# Side-Chain Determinants of Modelled Binding to an NYN Domain-Containing Protein

The starting binder covered a largely hydrophobic surface near the C-terminus of its target, an NYN domain-containing protein from the Bacteroidota/Chlorobiota group. Aromatic side chains dominated this surface, with charged residues among them. All structures and binding effects described here are model predictions, not experimental findings.

Target sequence: MKEIIIIDGNNLLKKSNIKGSGEDDRLTLYEKVKSRLGLHQKCIFFFDGYGESSKDDIIFSYDKTADELMKNYIEKNYLREVITVISTDRGITEFAEVCSCKIKLSEKFWAEINNPVSNKNINQLYIPPEEYEKPERMSKKDLDEFRKYFS

Starting binder sequence: SEERERERRLAKRAFRLGLEAAADKVRRRAPPGMSREELADAFAGEALYLIRRVQRAYGLRLSVREIFELVDEHPELKEEYGRYREEVVSQ

Backbone model:
Amino acid sequence: MKEIIIIDGNNLLKKSNIKGSGEDDRLTLYEKVKSRLGLHQKCIFFFDGYGESSKDDIIFSYDKTADELMKNYIEKNYLREVITVISTDRGITEFAEVCSCKIKLSEKFWAEINNPVSNKNINQLYIPPEEYEKPERMSKKDLDEFRKYFS
Amino acid sequence: SEERERERRLAKRAFRLGLEAAADKVRRRAPPGMSREELADAFAGEALYLIRRVQRAYGLRLSVREIFELVDEHPELKEEYGRYREEVVSQ
């Protein structure tokens, strides 16, 4: 199944290092994300307010809110698609949890987008590893130090 | 330098991914009846192992001491560790 990443566009823009909120800033955000998607990933951006785009994967809410559009998308599609929701807004993320979507905070998503090697390696590493098997011997000293540092 | 900045970003990413994967694995695989201390210890062992696995995938080889230096410079990582640990032990 392909992953569909739906993005609270204004929220991600706020949590990014892109300054400003105009059309050029939204396109910068969009192009950066699109350039980092894997072969099995698609995304859809939802922005509040009025605008036009020739891109099928940018949606403006006009008289509604981006939250309403994202909830409607989840409701219609969550049984047929693997959906990942990008936002820090609790209204959206709580609804997404009820529908068993994956959730990723905007700051975390932006950090991953800015590190292209990590997207590939994350997917490989996160898929159920063959059985966890410690690399030959994890040093007991290192493990004890690690435990102590974080205690 | 840009090279060092890239390495720091990847090291932070490896730390976070290792924590997330370790928490998921311990939650899914821990036998019933483990104490909070036992779960915290299992989480720490899995976290160190998986952080190192992701580092190798990124071409990095940070020692345990270098991981501590990274966390000292980025204290939010220590809070993230505590959140994942609490998630594991609160099952």

The minibinder is a bundle of four helices. In the starting model, binder Phe15, Ala47, Leu48, Phe68 and Tyr81 packed around target Phe146, Phe150 and neighbouring residues, while binder Asp41 formed a salt bridge with target Arg147. Each mutant below was compared with the reference, meaning the best design up to that point.

## 1. Gly45Ala

The Gly45Ala substitution in helix 2 improved the modelled interface by a large margin, and the mutant became the new reference. Gly45 had made only marginal contact with target Met138 and Leu143, whereas Ala45 packed against Leu143. The binder also shifted its pose: Arg13 now paired with target Asn72 and Glu75, and Leu17 reached Glu75. Alanine favours a helix more than glycine does, which may have helped, although the shift makes the cause hard to localise.

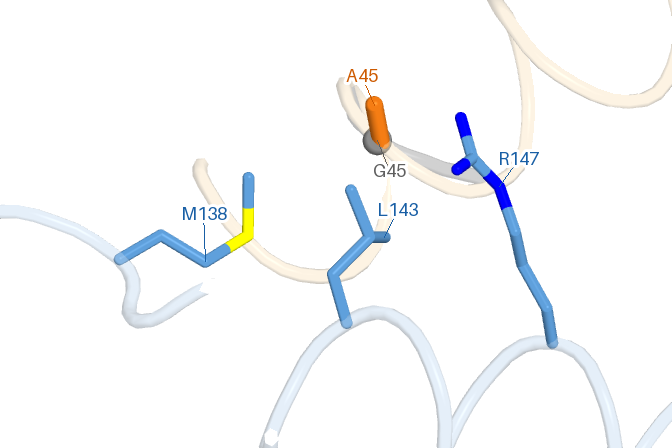
Gly45Ala, with the old side chain in gray, the new one in orange and target Met138, Leu143 and Arg147 in blue; the old binder is laid onto the new pose. Dashes in these pictures mark polar contacts in a single prediction; the text follows the consensus of the predictions, so the two can differ.

## 2. Phe68Leu/Gly82Phe

Combining Phe68Leu in helix 3 with Gly82Phe in helix 4 was predicted to hurt binding severely, so the reference was retained. Leu68 still packed on target Glu145, Phe146 and Tyr149, and added Phe150, but the backbone hydrogen bond from position 68 to Tyr149 disappeared. Phe82 gained packing on Phe150, where Gly82 had made no steady contact. Farther away, Arg13 lost its hydrogen bond to target Asn72 and Ala21 lost its backbone hydrogen bond to Tyr78. The pair alone cannot show which substitution was responsible.

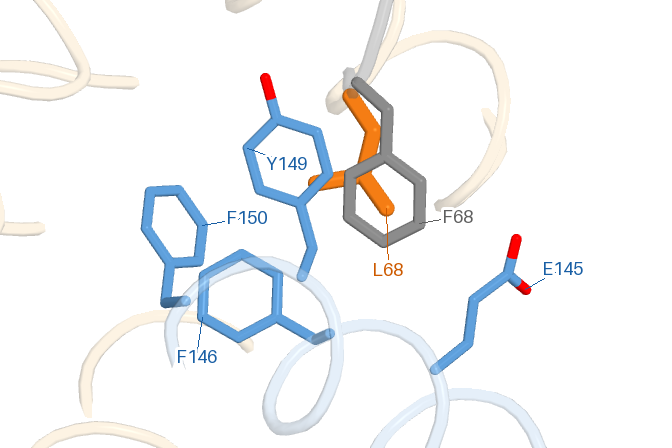
Phe68Leu from the double mutant, beside target Glu145, Phe146, Tyr149 and Phe150.

## 3. Phe68Leu

Phe68Leu alone was also a far poorer predicted binder, and the reference stood. Leu68 kept hydrophobic packing on target Phe146, Tyr149 and Phe150, but the backbone hydrogen bond to Tyr149 was again absent. Lys78 in helix 4 also lost its hydrogen bond to the backbone of Tyr149. The loss of polar anchoring around Tyr149 is a plausible reason for the decline, since packing at position 68 itself persisted.

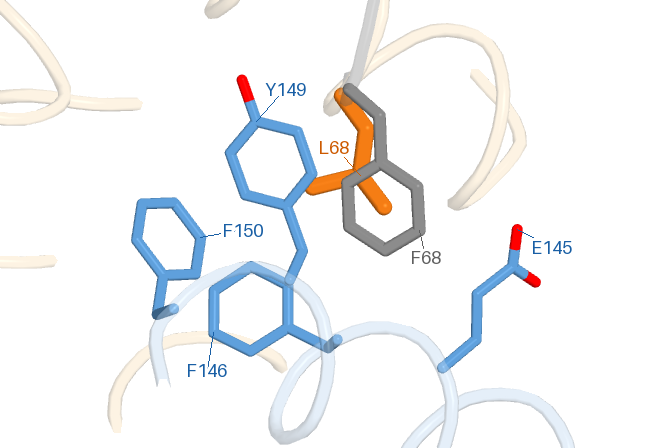
Phe68Leu as a single substitution, beside target Glu145, Phe146, Tyr149 and Phe150.

## 4. Lys12Ala

For Lys12Ala, in helix 1, the predicted effect was strongly negative, and the reference was unchanged. Neither Lys12 nor Ala12 had a steady contact with the target. The pose nevertheless shifted, and the neighbouring Arg13 lost its links to target Asn72 and Glu75, while Leu17 no longer packed on Glu75. These losses accompany the result, but the contacts do not explain how a side chain away from the interface caused them.

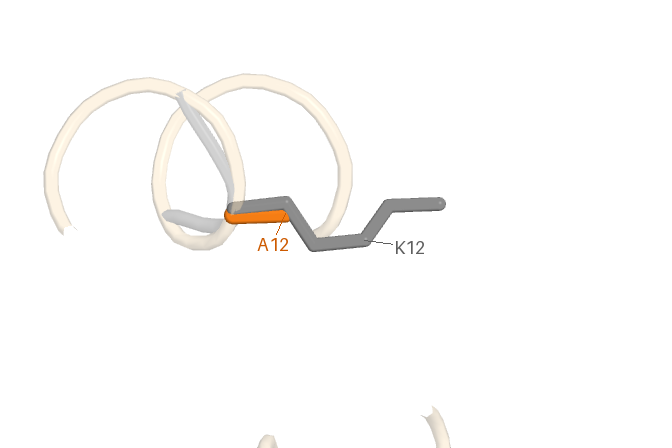
Lys12Ala, with the old binder laid onto the new pose and no target residue close enough to be drawn.

## 5. Leu48Met/Gly82Phe

The modelled interface deteriorated greatly when Leu48Met in helix 2 was combined with Gly82Phe, so the reference was kept. In the reference, Leu48 filled a pocket-like patch formed by target Met138, Asp142, Leu143 and Phe146, and Gly82 had no steady contact. The mutant's predicted complex was too uncertain for its new contacts to be read, so neither substitution can be singled out.

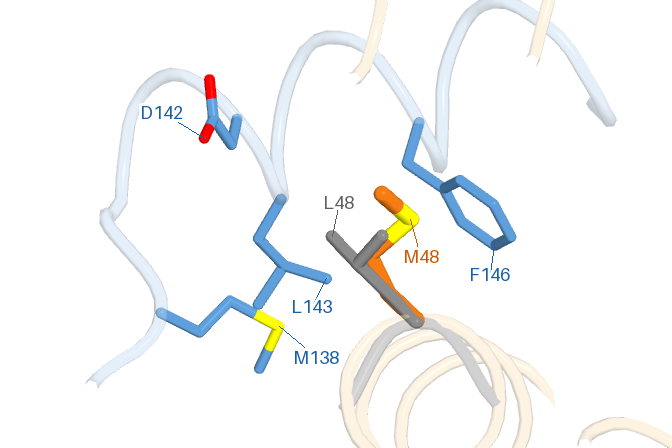
Leu48Met from the double mutant, laid onto the earlier design's pose, with target Met138, Asp142, Leu143 and Phe146.

## 6. Leu17Glu/Leu48Asp

Placing acids at two leucine positions, Leu17Glu in helix 1 and Leu48Asp in helix 2, reduced predicted binding drastically; the reference remained in place. Leu17 had packed on target Glu75, Tyr78, Phe95 and Cys99, and Leu48 on Met138, Asp142, Leu143 and Phe146. No reliable arrangement emerged for the mutant. Both acids would put negative charge near hydrophobic residues and a target acid, a likely penalty, though their separate shares are unknown.

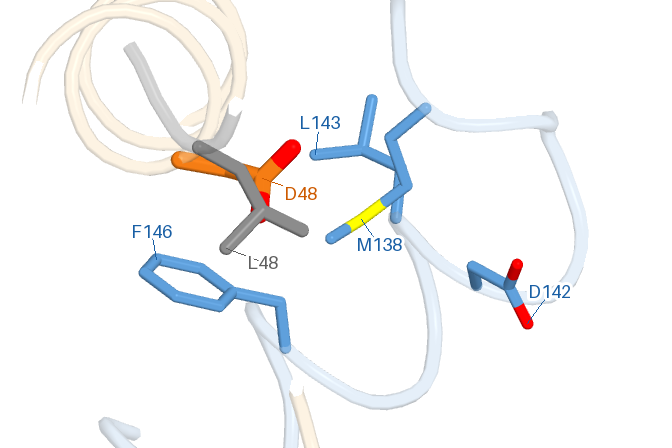
Leu48Asp from the double mutant, beside target Met138, Asp142, Leu143 and Phe146.

## 7. Arg53His

Arg53His, in helix 2, was expected to hurt binding substantially, and it did not displace the reference. Arg53 had formed a salt bridge with target Glu97 and packed on Val98; His53 had no steady contact. The pose moved, and Arg13 exchanged its partners Asn72 and Glu75 for target Asp25. Histidine is shorter than arginine and usually carries less positive charge, so it was probably a weaker partner for Glu97.

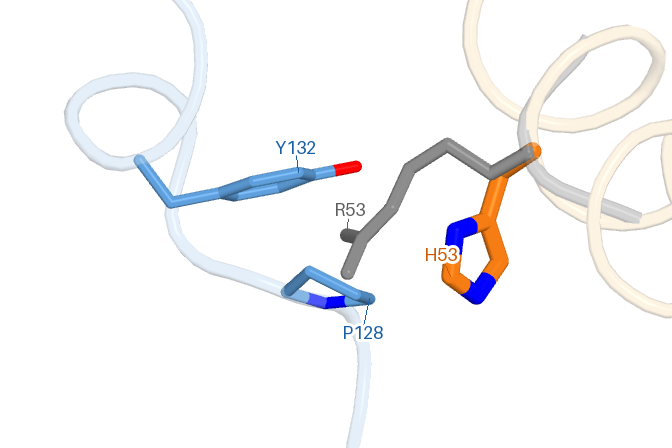
Arg53His, with the old binder laid onto the new pose and target Pro128 and Tyr132 drawn.

## 8. Gly82Phe

On its own, Gly82Phe made a far poorer predicted binder, leaving the reference as before. Phe82 did pack on target Phe150, a contact that Gly82 lacked. At the other end of the interface, however, Leu17 lost packing on Tyr78 and Cys99, and Glu20 lost its hydrogen bond to Tyr78. The added aromatic contact evidently did not compensate in this background; why helix 1 was disturbed is not clear from the contacts.

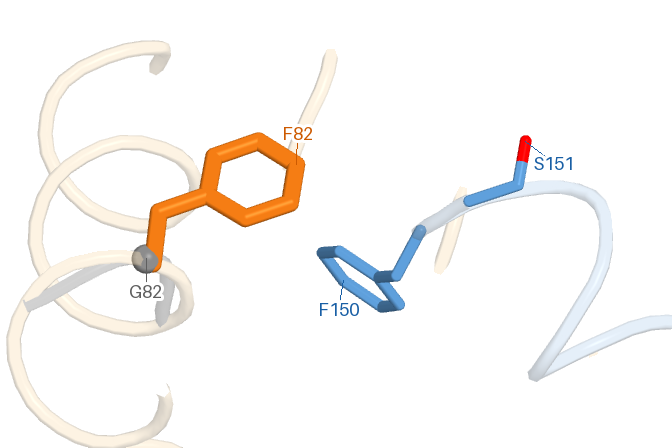
Gly82Phe, with the old binder laid onto the new pose beside target Phe150 and Ser151.

## 9. Asp24His/Gly82Phe

With Asp24His in helix 1 alongside Gly82Phe, the modelled interface clearly improved, and both substitutions were carried into the new reference. Asp24 had packed only on target Leu79; His24 packed on both Tyr78 and Leu79, while Phe82 packed on Phe150. Ala57 also gained packing on Phe95, and Tyr58 a hydrogen bond to Glu75, although Lys25 lost one to Ser100. Since Gly82Phe alone had been unfavourable, Asp24His was beneficial in the presence of Phe82, perhaps because an aromatic ring suits Tyr78 and Leu79 better than a carboxylate does. Asp24His was not modelled alone.

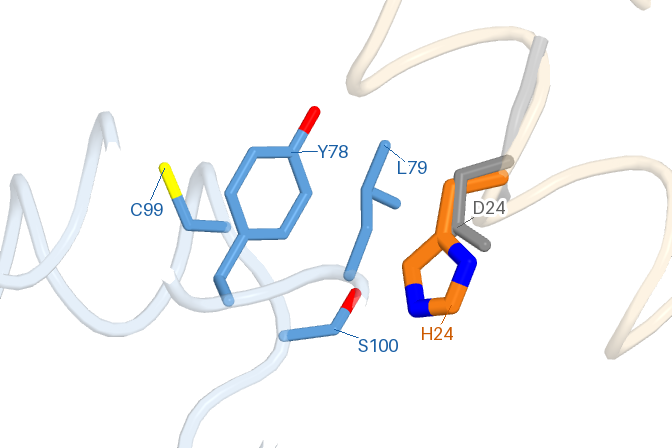
Asp24His from the double mutant, beside target Tyr78, Leu79, Cys99 and Ser100.

## 10. Leu62Pro/Phe68Leu

Leu62Pro, in a loop, together with Phe68Leu yielded a poorer predicted binder, and the reference was not replaced. Position 62 had no steady target contact before or after. Leu68 retained its packing on target Glu145, Phe146 and Tyr149 but once more lacked the backbone hydrogen bond to Tyr149. Phe15 also lost Phe150, Ile51 lost Phe146, and Tyr58 lost its hydrogen bond to Glu75. The loss at position 68 matches the earlier leucine mutants, but any contribution from proline cannot be separated.

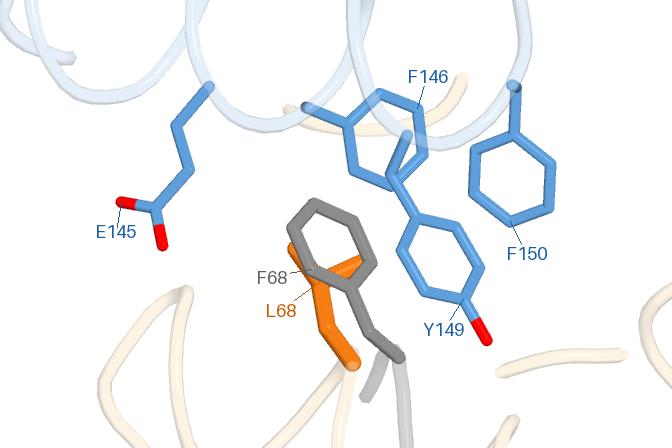
Phe68Leu from the double mutant, beside target Glu145, Phe146, Tyr149 and Phe150.

## 11. Leu17Ala/Phe82Met

Shortening one side chain with Leu17Ala and replacing an aromatic one with Phe82Met had a strongly negative predicted effect; the reference held. Leu17 had packed on target Glu75, Tyr78, Phe95 and Cys99, and Ala17 had no steady contact. Met82 still packed on Phe150. The pose shifted, and Glu20 lost its contacts with Tyr78. Alanine was probably too small to fill the space left by leucine, but the double substitution leaves this unproven.

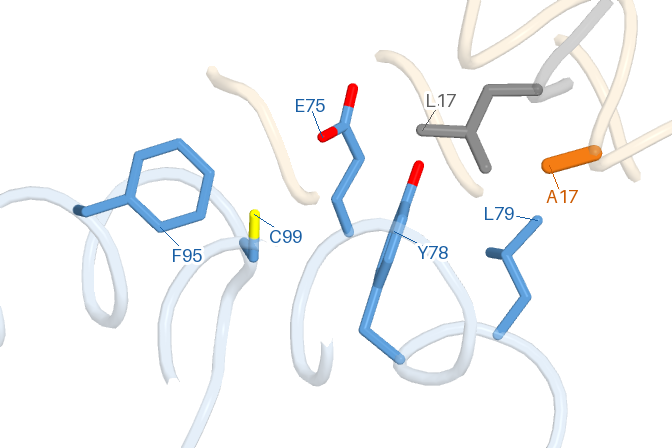
Leu17Ala from the double mutant, beside target Glu75, Tyr78, Leu79, Phe95 and Cys99.

## 12. Leu50Ile

Predicted binding was essentially unchanged by Leu50Ile in helix 2, and the reference was retained. Both side chains packed on target Val98. Around them, Arg53 gained a salt bridge with Glu94, while Lys25 lost its hydrogen bond to the backbone of Glu97. Leucine and isoleucine are similar in size and hydrophobicity, which fits the neutral result.

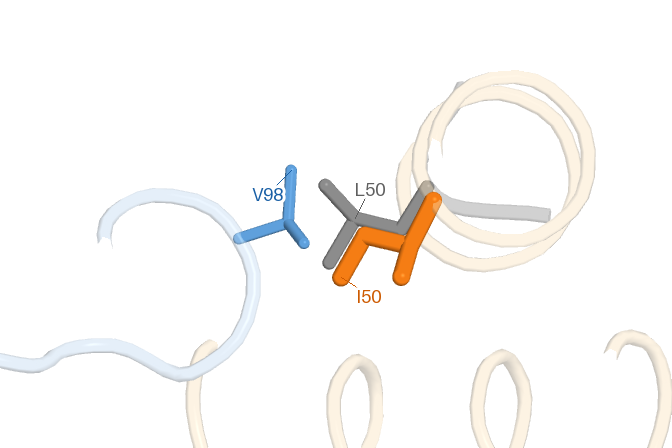
Leu50Ile beside target Val98.

## 13. Glu20Ala/Arg85Ile

Glu20Ala in helix 1 and Arg85Ile in helix 4, modelled together, made the interface much worse, so the reference persisted. Glu20 had hydrogen bonded to target Tyr78 and packed on Tyr78 and Leu79; Ala20 kept only a slight contact with Tyr78. Arg85 had hydrogen bonded to the backbone of Phe150, and Ile85 had no steady contact. Neither replacement side chain can form a hydrogen bond, a plausible shared weakness, but their individual effects remain unresolved.

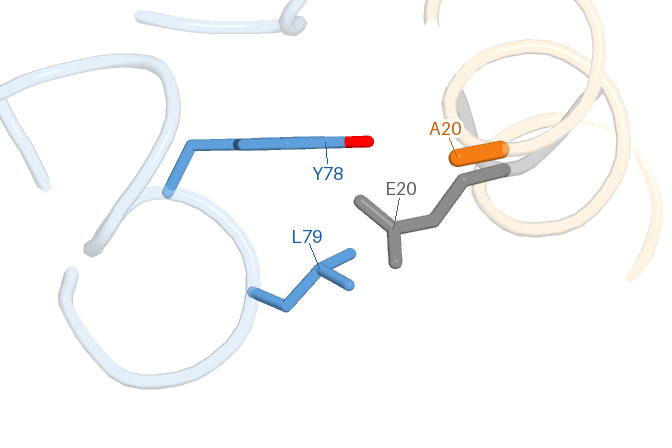
Glu20Ala from the double mutant, beside target Tyr78 and Leu79.

## 14. Lys25Met

Lys25Met, in helix 1, was predicted to weaken binding greatly and was not carried forward. Lys25 had formed a salt bridge with target Glu97, a hydrogen bond to that residue's backbone and packing on Val98. Met25 had no steady contact, and nearby His24 lost Tyr78. Methionine has no charge to offer Glu97, which probably contributed to the loss.

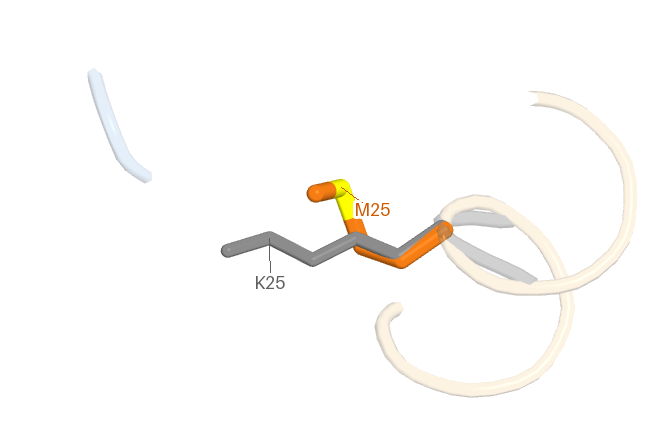
Lys25Met, with the old binder laid onto the new pose and no target residue close enough to be drawn.

## 15. His24Leu

The single substitution His24Leu produced a far poorer predicted binder, and the reference stayed the same. His24 had packed on target Tyr78 and Leu79, whereas Leu24 had no steady contact. The pose shifted, Arg13 lost Asn72, and Leu17 lost Phe95 and Cys99. Hydrophobicity alone was apparently not enough here; the aromatic, polar character of histidine may matter.

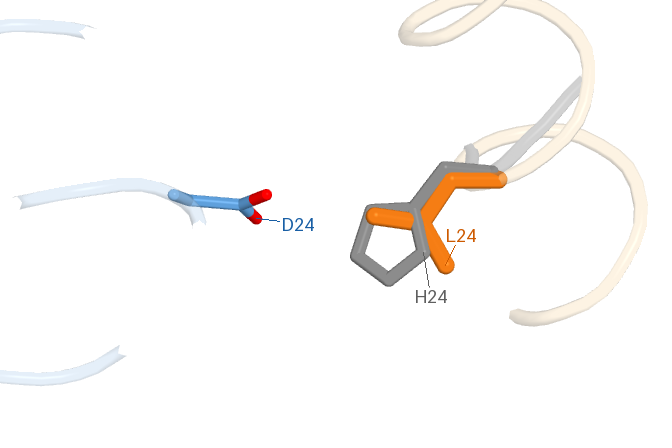
His24Leu, with the old binder laid onto the new pose beside target Asp24.

## 16. Leu48Met/Phe68Asn

Leu48Met combined with Phe68Asn left predicted binding about the same, and the reference was not superseded. Met48 kept packing on target Met138 and Phe146 but lost Asp142 and Leu143. Asn68 gave up packing on Glu145 and Phe146, yet retained both contact with Tyr149 and the backbone hydrogen bond to it. That retained bond may help explain why this mutant fared better than those with Leu68.

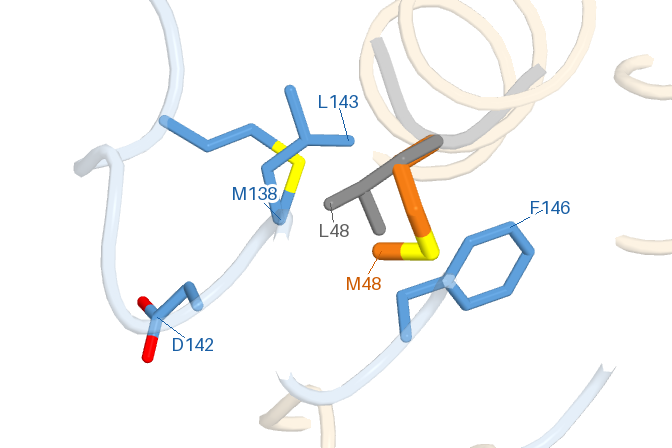
Leu48Met from the double mutant, beside target Met138, Asp142, Leu143 and Phe146.

## Best predicted design

The best design was the reference established by Asp24His/Gly82Phe, which also carried Gly45Ala. It was predicted to be a far better binder than the starting design.

Final binder sequence: SEERERERRLAKRAFRLGLEAAAHKVRRRAPPGMSREELADAFAAEALYLIRRVQRAYGLRLSVREIFELVDEHPELKEEYFRYREEVVSQ

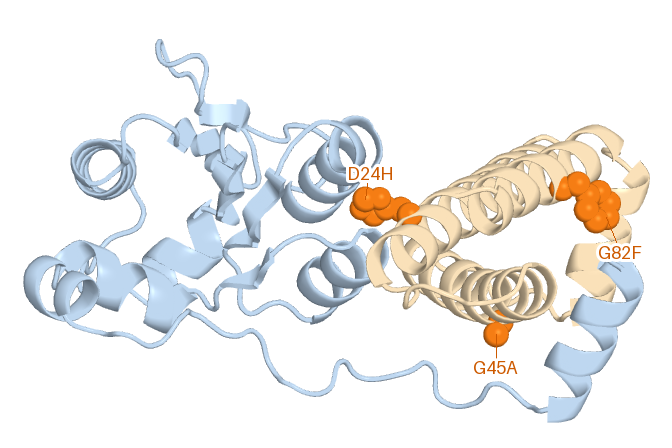
The complete final complex, with the target in pale blue, the binder in pale orange and the side chains that differ from the start as orange spheres.

## What this target wants from a binder

The predictions favour a broad hydrophobic interface framed by well-placed polar contacts. Around target Tyr78, Phe95 and Cys99, they favour leucine at binder position 17; glutamate and alanine there both accompanied large losses, though always with a second substitution. Histidine is favoured at position 24 when Phe82 is present, and leucine is not an adequate replacement.

Near target Glu97, positive charge is favoured: Lys25 and Arg53 each fared much better than the uncharged or weakly charged alternative. Position 50 needs a branched hydrophobic side chain against Val98, and leucine or isoleucine serves.

Against target Met138 and Phe146, Ala45 is preferred to glycine, and position 48 should probably stay hydrophobic; methionine was tolerated alongside Asn68. At position 68, keeping the backbone hydrogen bond to Tyr149 appears more important than bulk, so leucine is best avoided. Phe82 can use Phe150, but it was favourable only with His24.

Glu20 and Arg85 are best retained until tested separately. So is Lys12, whose loss was costly despite its lack of target contact: a residue outside the interface is not necessarily free to change.